The target is a cupin 2 conserved barrel domain-containing protein from Rhodospirillales, possibly represented here by a single domain. The site is a run of strand and loop across residues 22 to 33, together with a neighbouring stretch around residues 71 to 75.

Target sequence: MSVQAYHQSLETKGYDAPVEKTWTPHRLNDTHTHDVDLYLYILDGEMTVSGPGYSTVCRPGDTIEVPGSQDHVEQVGDQGVRFLVATRPAGA

Starting antibody Fv: VH: QVQLQESGPGLVAPSQSLSITCTVSGFDLAGAFVNWVRQPPGKGLEWLGMIRWNGETYYNSALKSRLSISKDNSKSQVFLKMNSLHTDDTARYYCARQLNNALDYWGQGTTLTVSS VL: DIVLTQSPASLSASVGETVTITCRASGNIEDILAWYQQKQGKSPQLLVYSASNLADGVPSRFSGSGSGTQYSLKINSLQPEDFGSYYCQHNNGLTWTFGGGTKLEIK

Co-folded model of the target and the binder:
């Protein structure tokens, strides 16, 4: 997906304006949940989002939506990751 | 209630091997990460290793050649093995549940004394 | 690999005082830092995770703060039950590391 398509989809899906983040190599965001739905777009590097019974590798141009209250882990790859993240109220 | 309980041999001779079992309850081990930490008498905390929900293991690099961590999800048990014991391995050994990049529940620990 | 340096190594204070313990990381740890209390003869107990989030059941007189490479644990209105050892901890997907500890003694 292009970054332009990601931005256009934010309004249709009801997400707020995205924030750009950069995380260091090997960073692990341990098992957690959040009160909001997340919508990510990977700009550079790699990040794996996983939970019990699933694992999704996200690379530049990939998107992933993570529902609020869903247990997940985020593992940053060897080169770090730069990405956009948008939020909306859970279950919206 | 989340609980972890370590069970080990107590006293072991040098050059022998250690086996410690961590029995957990109040959470599903198949969805959890578990860490092992030790503490020599009067000293600080030393991380030994961890096992992820999928069974992948990671170890303290200084000890990796002597350590093995495994688990049995159906028995709610995590196992620590350490070979070629030294008197410097005398410590209290803990298992702990990982959550939020922290160890939120610890067992009471079991003391290992390595002595002839 | 990240190294955590705690200071001070030991500290004496009176009941009712406010104390601050620091943890310095050898590189940016992105607020991935936890604090533990260990009373004599007991297991460590989690106080703070993610630099500033208080763990369930921990009294509000404890607080964590910091960013980047510099982090602190503050204890307001020190109580007799607060004496013991305090440890900071960082991890990533490969390794876990603890600070060297701070022993808090009540005067």
């Amino acid at each position: 997906m292009s970054v332009q398509a990601y931005h256009q989809s934010l309004e249709t899906k009801g997400y707020d304006a995205p924030v750009e983040k950069t995380w260091t190599p090997h960073r692990l965001n341990d098992t957690h949940t959040h009160d909001v739905d997340l919508y990510l777009y990977i700009l550079d590097g790699e990040m794996t989002v996983s939970g019990p019974g699933y694992s999704t590798v996200c690379r530049p141009g990939d998107t992933i939506e993570v529902p609020g209250s869903q247990d997940h882990v985020e593992q940053v790859g060897d080169q770090g990751v730069r990405f956009l993240v948008a939020t909306r109220p859970a279950g919206a | 209630q989340v609980q972890l309980q370590e069970s080990g041999p107590g006293l072991v001779a040098p050059s022998q091997s250690l086996s410690i079992t961590c029995t957990v309850s109040g959470f599903d081990l198949a969805g959890a990460f578990v860490n092992w930490v030790r503490q020599p008498p009067g000293k600080g905390l030393e991380w030994l290793g961890m096992i992820r929900w999928n069974g992948e293991t990671y170890y303290n690099s200084a000890l990796k050649s002597r350590l093995s961590i495994s688990k049995d999800n159906s028995k709610s048990q995590v196992f620590l093995k350490m070979n070629s014991l030294h008197t410097d391995d005398t410590a209290r050994y803990y298992c702990a549940r990982q959550l939020n990049n922290a160890l939120d529940y610890w067992g009471q620990g079991t003391t290992l004394t390595v002595s002839s | 690999d990240i190294v955590l340096t705690q200071s001070p190594a030991s500290l004496s204070a009176s009941v009712g005082e406010t104390v601050t313990i620091t943890c310095r990381a050898s590189g940016n740890i992105e607020d991935i830092l936890a604090w533990y209390q260990q009373k004599q003869g007991k297991s460590p107990q989690l106080l703070v995770y993610s630099a500033s989030n208080l763990a369930d059941g921990v009294p509000s007189r404890f607080s964590g703060s910091g960013s980047g490479t510099q982090y602190s644990l503050k204890i307001n209105s020190l109580q007799p039950e607060d004496f013991g050892s305090y440890y900071c901890q960082h991890n990533n997907g490969l390794t876990w590391t603890f600070g060297g500890g701070t022993k808090l003694e009540i005067k």

Heavy-chain residues carry the prefix H: and light-chain residues L:, while target residues have none, so H26 is a target histidine. Numbering is sequential along each chain. Every structure here is predicted, and every statement about binding is inferred from those predictions, with nothing measured.

At the outset, CDR-H3 gathers around L28, D30 and T31, and CDR-H2 reaches S50, V73 and Q75. CDR-L1 meets T24 and R27, and CDR-L3 lies along H26. Each candidate is built on and compared with the reference, the best design so far, beginning with this Fv.

## Candidate 1: H:L99R

Arginine replaces a CDR-H3 leucine that rests against T31. The candidate is expected to be a stronger binder and becomes the reference. H:R99 keeps the T31 contact and adds a salt bridge to D71, while H:F33 gains contact with V73 and H:N100 forms a backbone hydrogen bond with T31. Arginine probably suits this spot because its hydrocarbon stem can stand in for leucine while its charged tip reaches the acid.

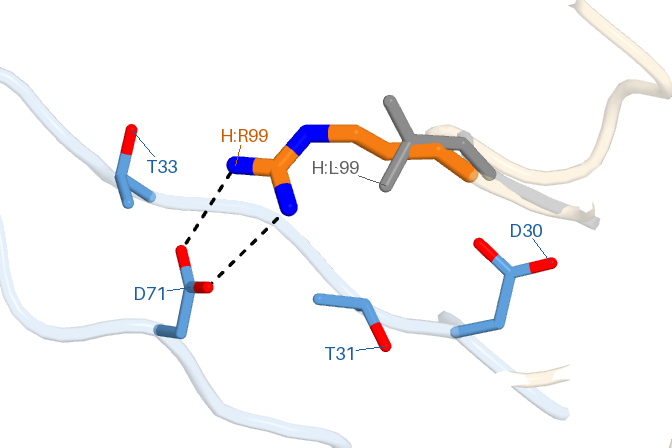
H:L99R is shown near D30, T31, T33 and D71, with the old side chain in gray, the new one in orange and target residues in blue. Only one of the repeated predictions is pictured each time, with dashes for its possible hydrogen bonds; a bond that most other predictions lack is treated as absent in the text.

## Candidate 2: H:Q98R

Next door, H:Q98 lies against D30 and hydrogen-bonds to it. With arginine here, a much weaker binder is expected, and the reference stands. H:R98 does form a salt bridge with D30, but the original hydrogen bond is gone. H:N100 and H:N101 already engage this aspartate, so a bulky cation may be hard to accommodate.

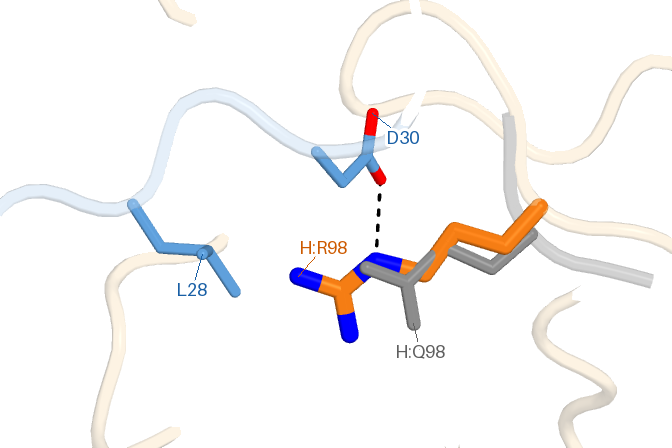
H:Q98R is shown with L28 and D30.

## Candidate 3: H:F33L

The ring of H:F33, in CDR-H1, contacts both D30 and V73. Changing it to leucine is expected to give a far weaker binder. Leucine only grazes T31, H:R52 loses its hydrogen bond to Q75, and H:W53 leaves S50 and G51. The ring seems to span the two stretches of the site and help position CDR-H2.

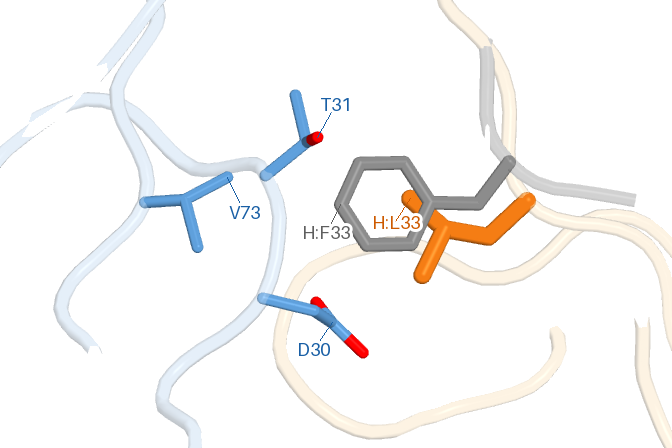
H:F33L is shown among D30, T31 and V73.

## Candidate 4: H:R99L/L:N91R

H:R99, which touches T31 and pairs with D71, returns to leucine, and arginine replaces L:N91, a CDR-L3 residue that brushes L28 and D30. The pair is expected to make a much weaker binder. No reliable pose emerges, so there are no new contacts to read. Losing the salt bridge probably costs something, but the starting Fv had a defined interface with that leucine, which casts suspicion on L:N91R as well.

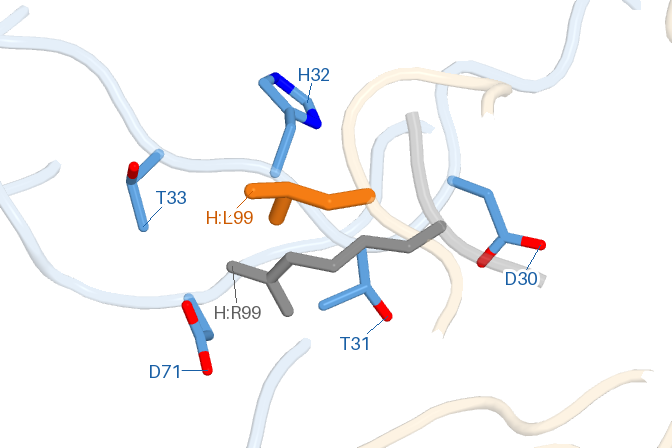
H:R99L is shown with D30, T31, H32, T33 and D71.

## Candidate 5: H:W53L

In CDR-H2, H:W53 spreads across T31, S50, G51, H72 and V73. The leucine version is expected to be a weaker binder and is set aside. It makes only glancing contact with T31 and V73, and across the interface L:G93 and L:L94 lose their hold on H26. Such distant losses suggest that leucine shifts how the whole Fv sits.

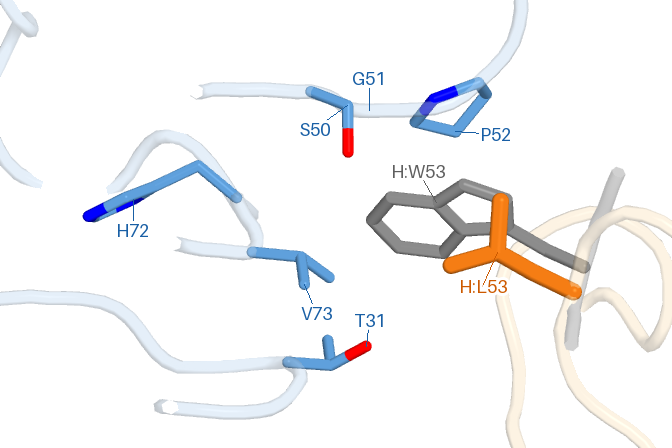
H:W53L is shown with T31, S50, G51, P52, H72 and V73.

## Candidate 6: H:Q98K

Lysine now replaces the glutamine that touches and hydrogen-bonds to D30. A weaker binder is expected, though the drop is smaller than with arginine. A salt bridge again takes the place of the hydrogen bond, and H:N101 loses its close packing against D30. Both long cations may disturb the loop's fit by more than their charge repays.

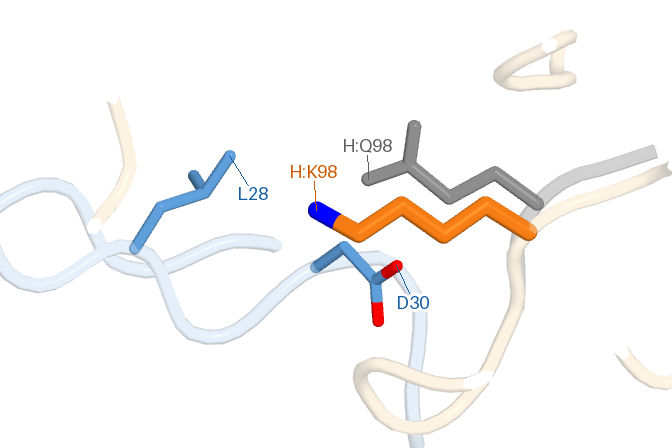
H:Q98K is shown beside L28 and D30.

## Candidate 7: H:R52Y/L:N92D

Tyrosine replaces H:R52, which touches L28 and hydrogen-bonds to Q75, and aspartate replaces L:N92, which lies against H26. This candidate is expected to be a weaker binder than the reference. H:Y52 still bonds to Q75 and L:D92 still meets H26, but position 52 gives up L28 and H:N101 sits less snugly on D30. The lost packing may be responsible, although this candidate alone cannot separate the substitutions.

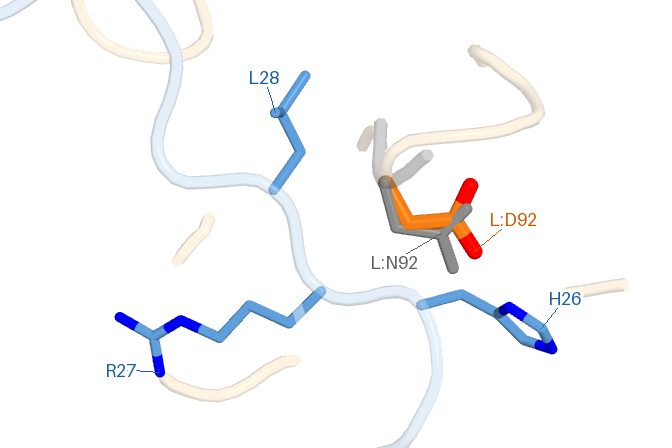
L:N92D is shown with H26, R27 and L28.

## Candidate 8: L:G93S

L:G93 in CDR-L3 holds H26 through a backbone-to-backbone hydrogen bond. Serine here is expected to yield a stronger binder, and the substitution joins the reference. The original bond survives, and the new hydroxyl reaches both the H26 backbone and Q75, while H:R52 releases Q75. A small polar group apparently fits well enough to tie the two strands to CDR-L3.

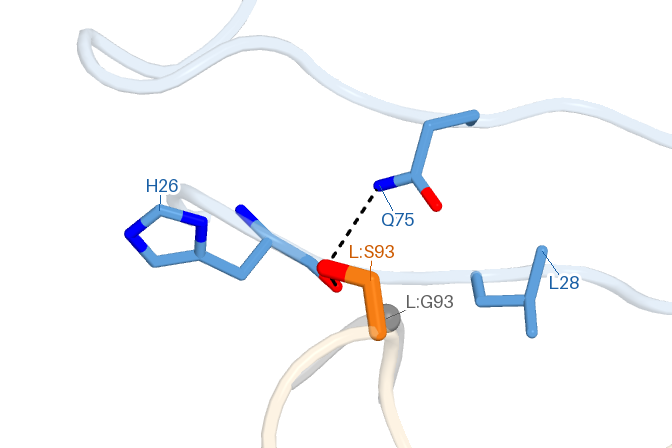
L:G93S is shown with H26, L28 and Q75.

## Candidate 9: H:Q98S/L:T95S

Serine replaces both H:Q98, with its packing and hydrogen bond to D30, and L:T95, which has no consistent target contact. The result is expected to be a stronger binder, so both are carried forward. H:S98 keeps a hydrogen bond to D30, and L:S95 stays clear of the target. H:R52 regains Q75 and L:S93 settles against it, although H:F33 and H:N100 lose contacts with D30 and H:W53 leaves T31. A shorter side chain at 98 may ease crowding, but an indirect contribution from L:T95S cannot be excluded.

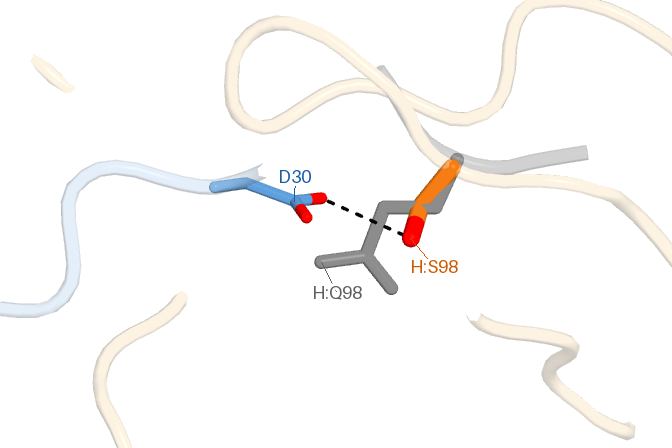
H:Q98S is shown next to D30.

## Candidate 10: H:W53P/H:Y58T

Proline replaces H:W53, now lying across S50, G51, P52, H72 and V73, and threonine replaces H:Y58, which makes no lasting contact. The candidate is expected to be a stronger binder and takes over as the reference. Neither new residue steadily touches the target. H:F33 gains L28 and D30, and H:N100 recovers its backbone bond to D30, while H:N101 and L:S93 lose some packing.

The contacts do not fully explain this outcome. Proline restricts the backbone and might reshape CDR-H2 in a way leucine does not, but neither substitution is tested alone.

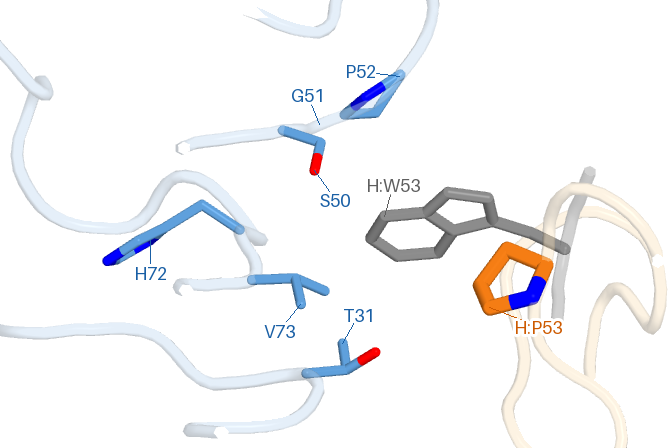
H:W53P is shown with T31, S50, G51, P52, H72 and V73.

## Candidate 11: H:S98Q/L:S93G

Two serines revert to their starting residues: H:S98, bonded to D30, and L:S93, bonded to H26 and Q75. Expected to be a far weaker binder, the candidate is dropped. Glutamine again touches and bonds to D30, and H:M50 picks up L28, but glycine retains only the backbone bond to H26. Losing the hydroxyl at 93 is a likely cause, consistent with candidate 8, and the share due to position 98 is unresolved.

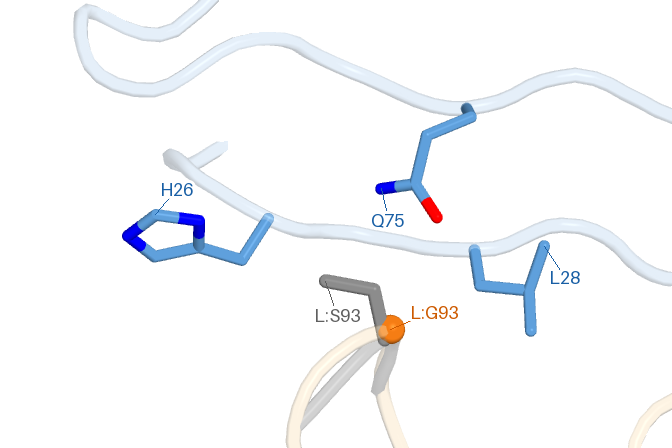
L:S93G is shown near H26, L28 and Q75.

## Candidate 12: H:S98P/H:N101Y

Proline replaces H:S98, a hydrogen-bond partner of D30. Tyrosine replaces H:N101, whose side chain bonds to the backbone of L28 and D30 and whose own backbone also bonds to D30. A much weaker binder is expected, and the prediction settles on no trustworthy pose. Proline has no hydroxyl and tyrosine is far larger than asparagine, so either could dismantle the polar network around D30.

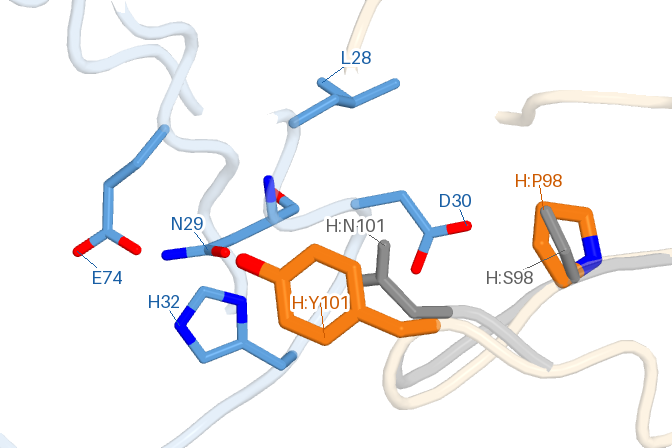
H:S98P/H:N101Y is laid onto the earlier design's pose, with L28, N29, D30, H32 and E74.

## Candidate 13: L:S93F/L:L94I

Phenylalanine replaces L:S93, which bonds to H26 and Q75, and isoleucine replaces L:L94, which leans on H26. Together they are expected to make a weaker binder. L:F93 keeps the backbone bond and presses against H26, L28 and Q75, and L:I94 still meets H26. The added packing probably fails to repay the lost hydroxyl bonds, though isoleucine may also contribute.

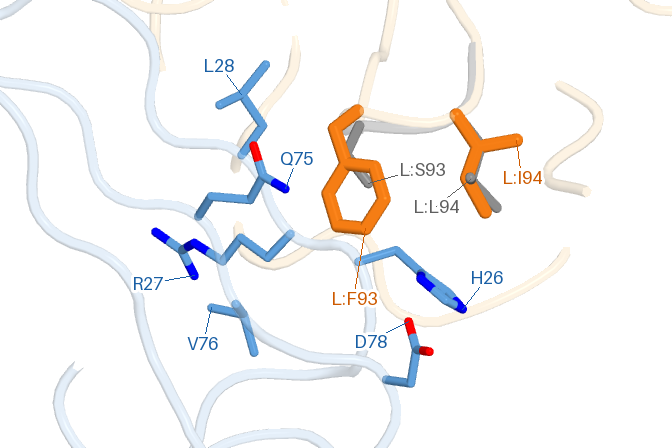
L:S93F/L:L94I is shown with H26, R27, L28, Q75, V76 and D78.

## Candidate 14: L:N91L

L:N91, now just skimming L28, becomes leucine. The candidate is expected to be about as strong a binder as the reference, which stays in place. Leucine makes firmer contact with L28, but this small hydrophobic gain seems to count for little.

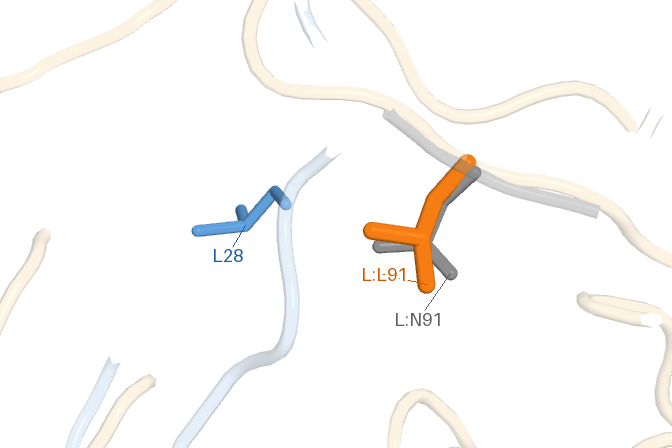
L:N91L is shown beside L28.

## Candidate 15: L:N92D

Aspartate alone replaces L:N92, now in faint contact with H26, R27 and L28. Expected binding is essentially unchanged, and the substitution is not kept. The contacts remain faint, with no salt bridge to R27. This points to H:R52Y as the likelier problem in candidate 7, although the background has changed since then.

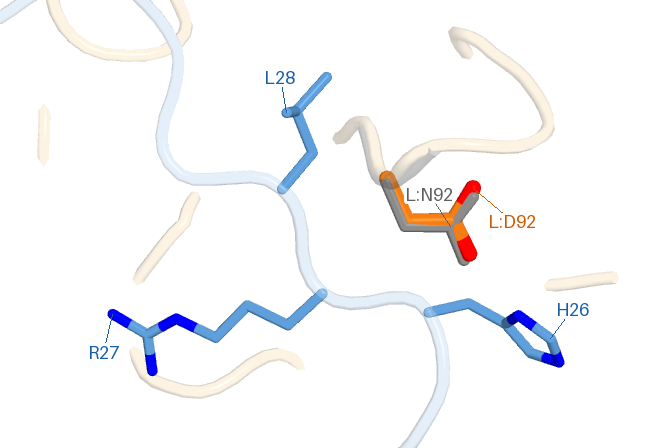
L:N92D is shown alongside H26, R27 and L28.

## What the target asks of a binder

The best design is candidate 10, which carries H:W53P/H:Y58T/H:Q98S/H:L99R and L:G93S/L:T95S. It has a confidently predicted interface and is expected to be a far stronger binder than the starting Fv.

Final sequence: VH: QVQLQESGPGLVAPSQSLSITCTVSGFDLAGAFVNWVRQPPGKGLEWLGMIRPNGETTYNSALKSRLSISKDNSKSQVFLKMNSLHTDDTARYYCARSRNNALDYWGQGTTLTVSS VL: DIVLTQSPASLSASVGETVTITCRASGNIEDILAWYQQKQGKSPQLLVYSASNLADGVPSRFSGSGSGTQYSLKINSLQPEDFGSYYCQHNNSLSWTFGGGTKLEIK

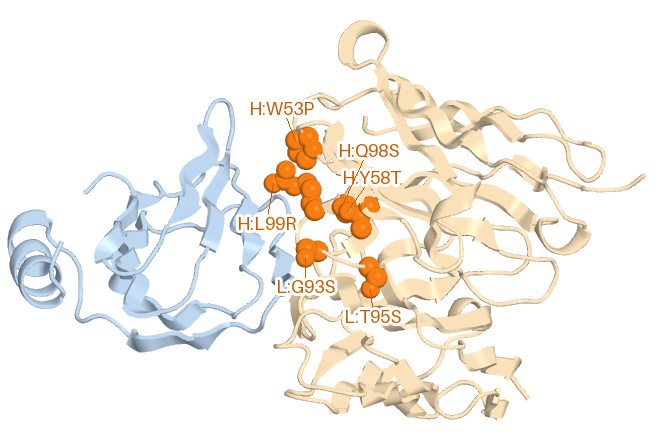
The whole final complex is shown with the target in pale blue, the binder in pale orange and the side chains that differ from the start as orange spheres.

The predictions favor a compact, neutral hydrogen-bonding network around D30, supplied by H:S98, H:N101 and the H:N100 backbone. They favor positive charge at H:R99, where it reaches D71, and an aromatic ring at H:F33 across L28, D30 and V73. A small hydroxyl at L:S93 links H26 with Q75, and H:R52 appears worth keeping for L28 and Q75. L:E30 engages W23, T24 and R27, L:I32 meets R27 and L:L94 rests on H26, although none of these is tested alone.

The predictions disfavor long cations at heavy position 98, leucine at heavy 33 or 53, and H:S98P combined with H:N101Y. Phenylalanine at light 93 and arginine at light 91 are suspect, each having been tried only in a pair. Throughout, an added salt bridge or a broader contact appears to help only when the surrounding interface can accommodate it.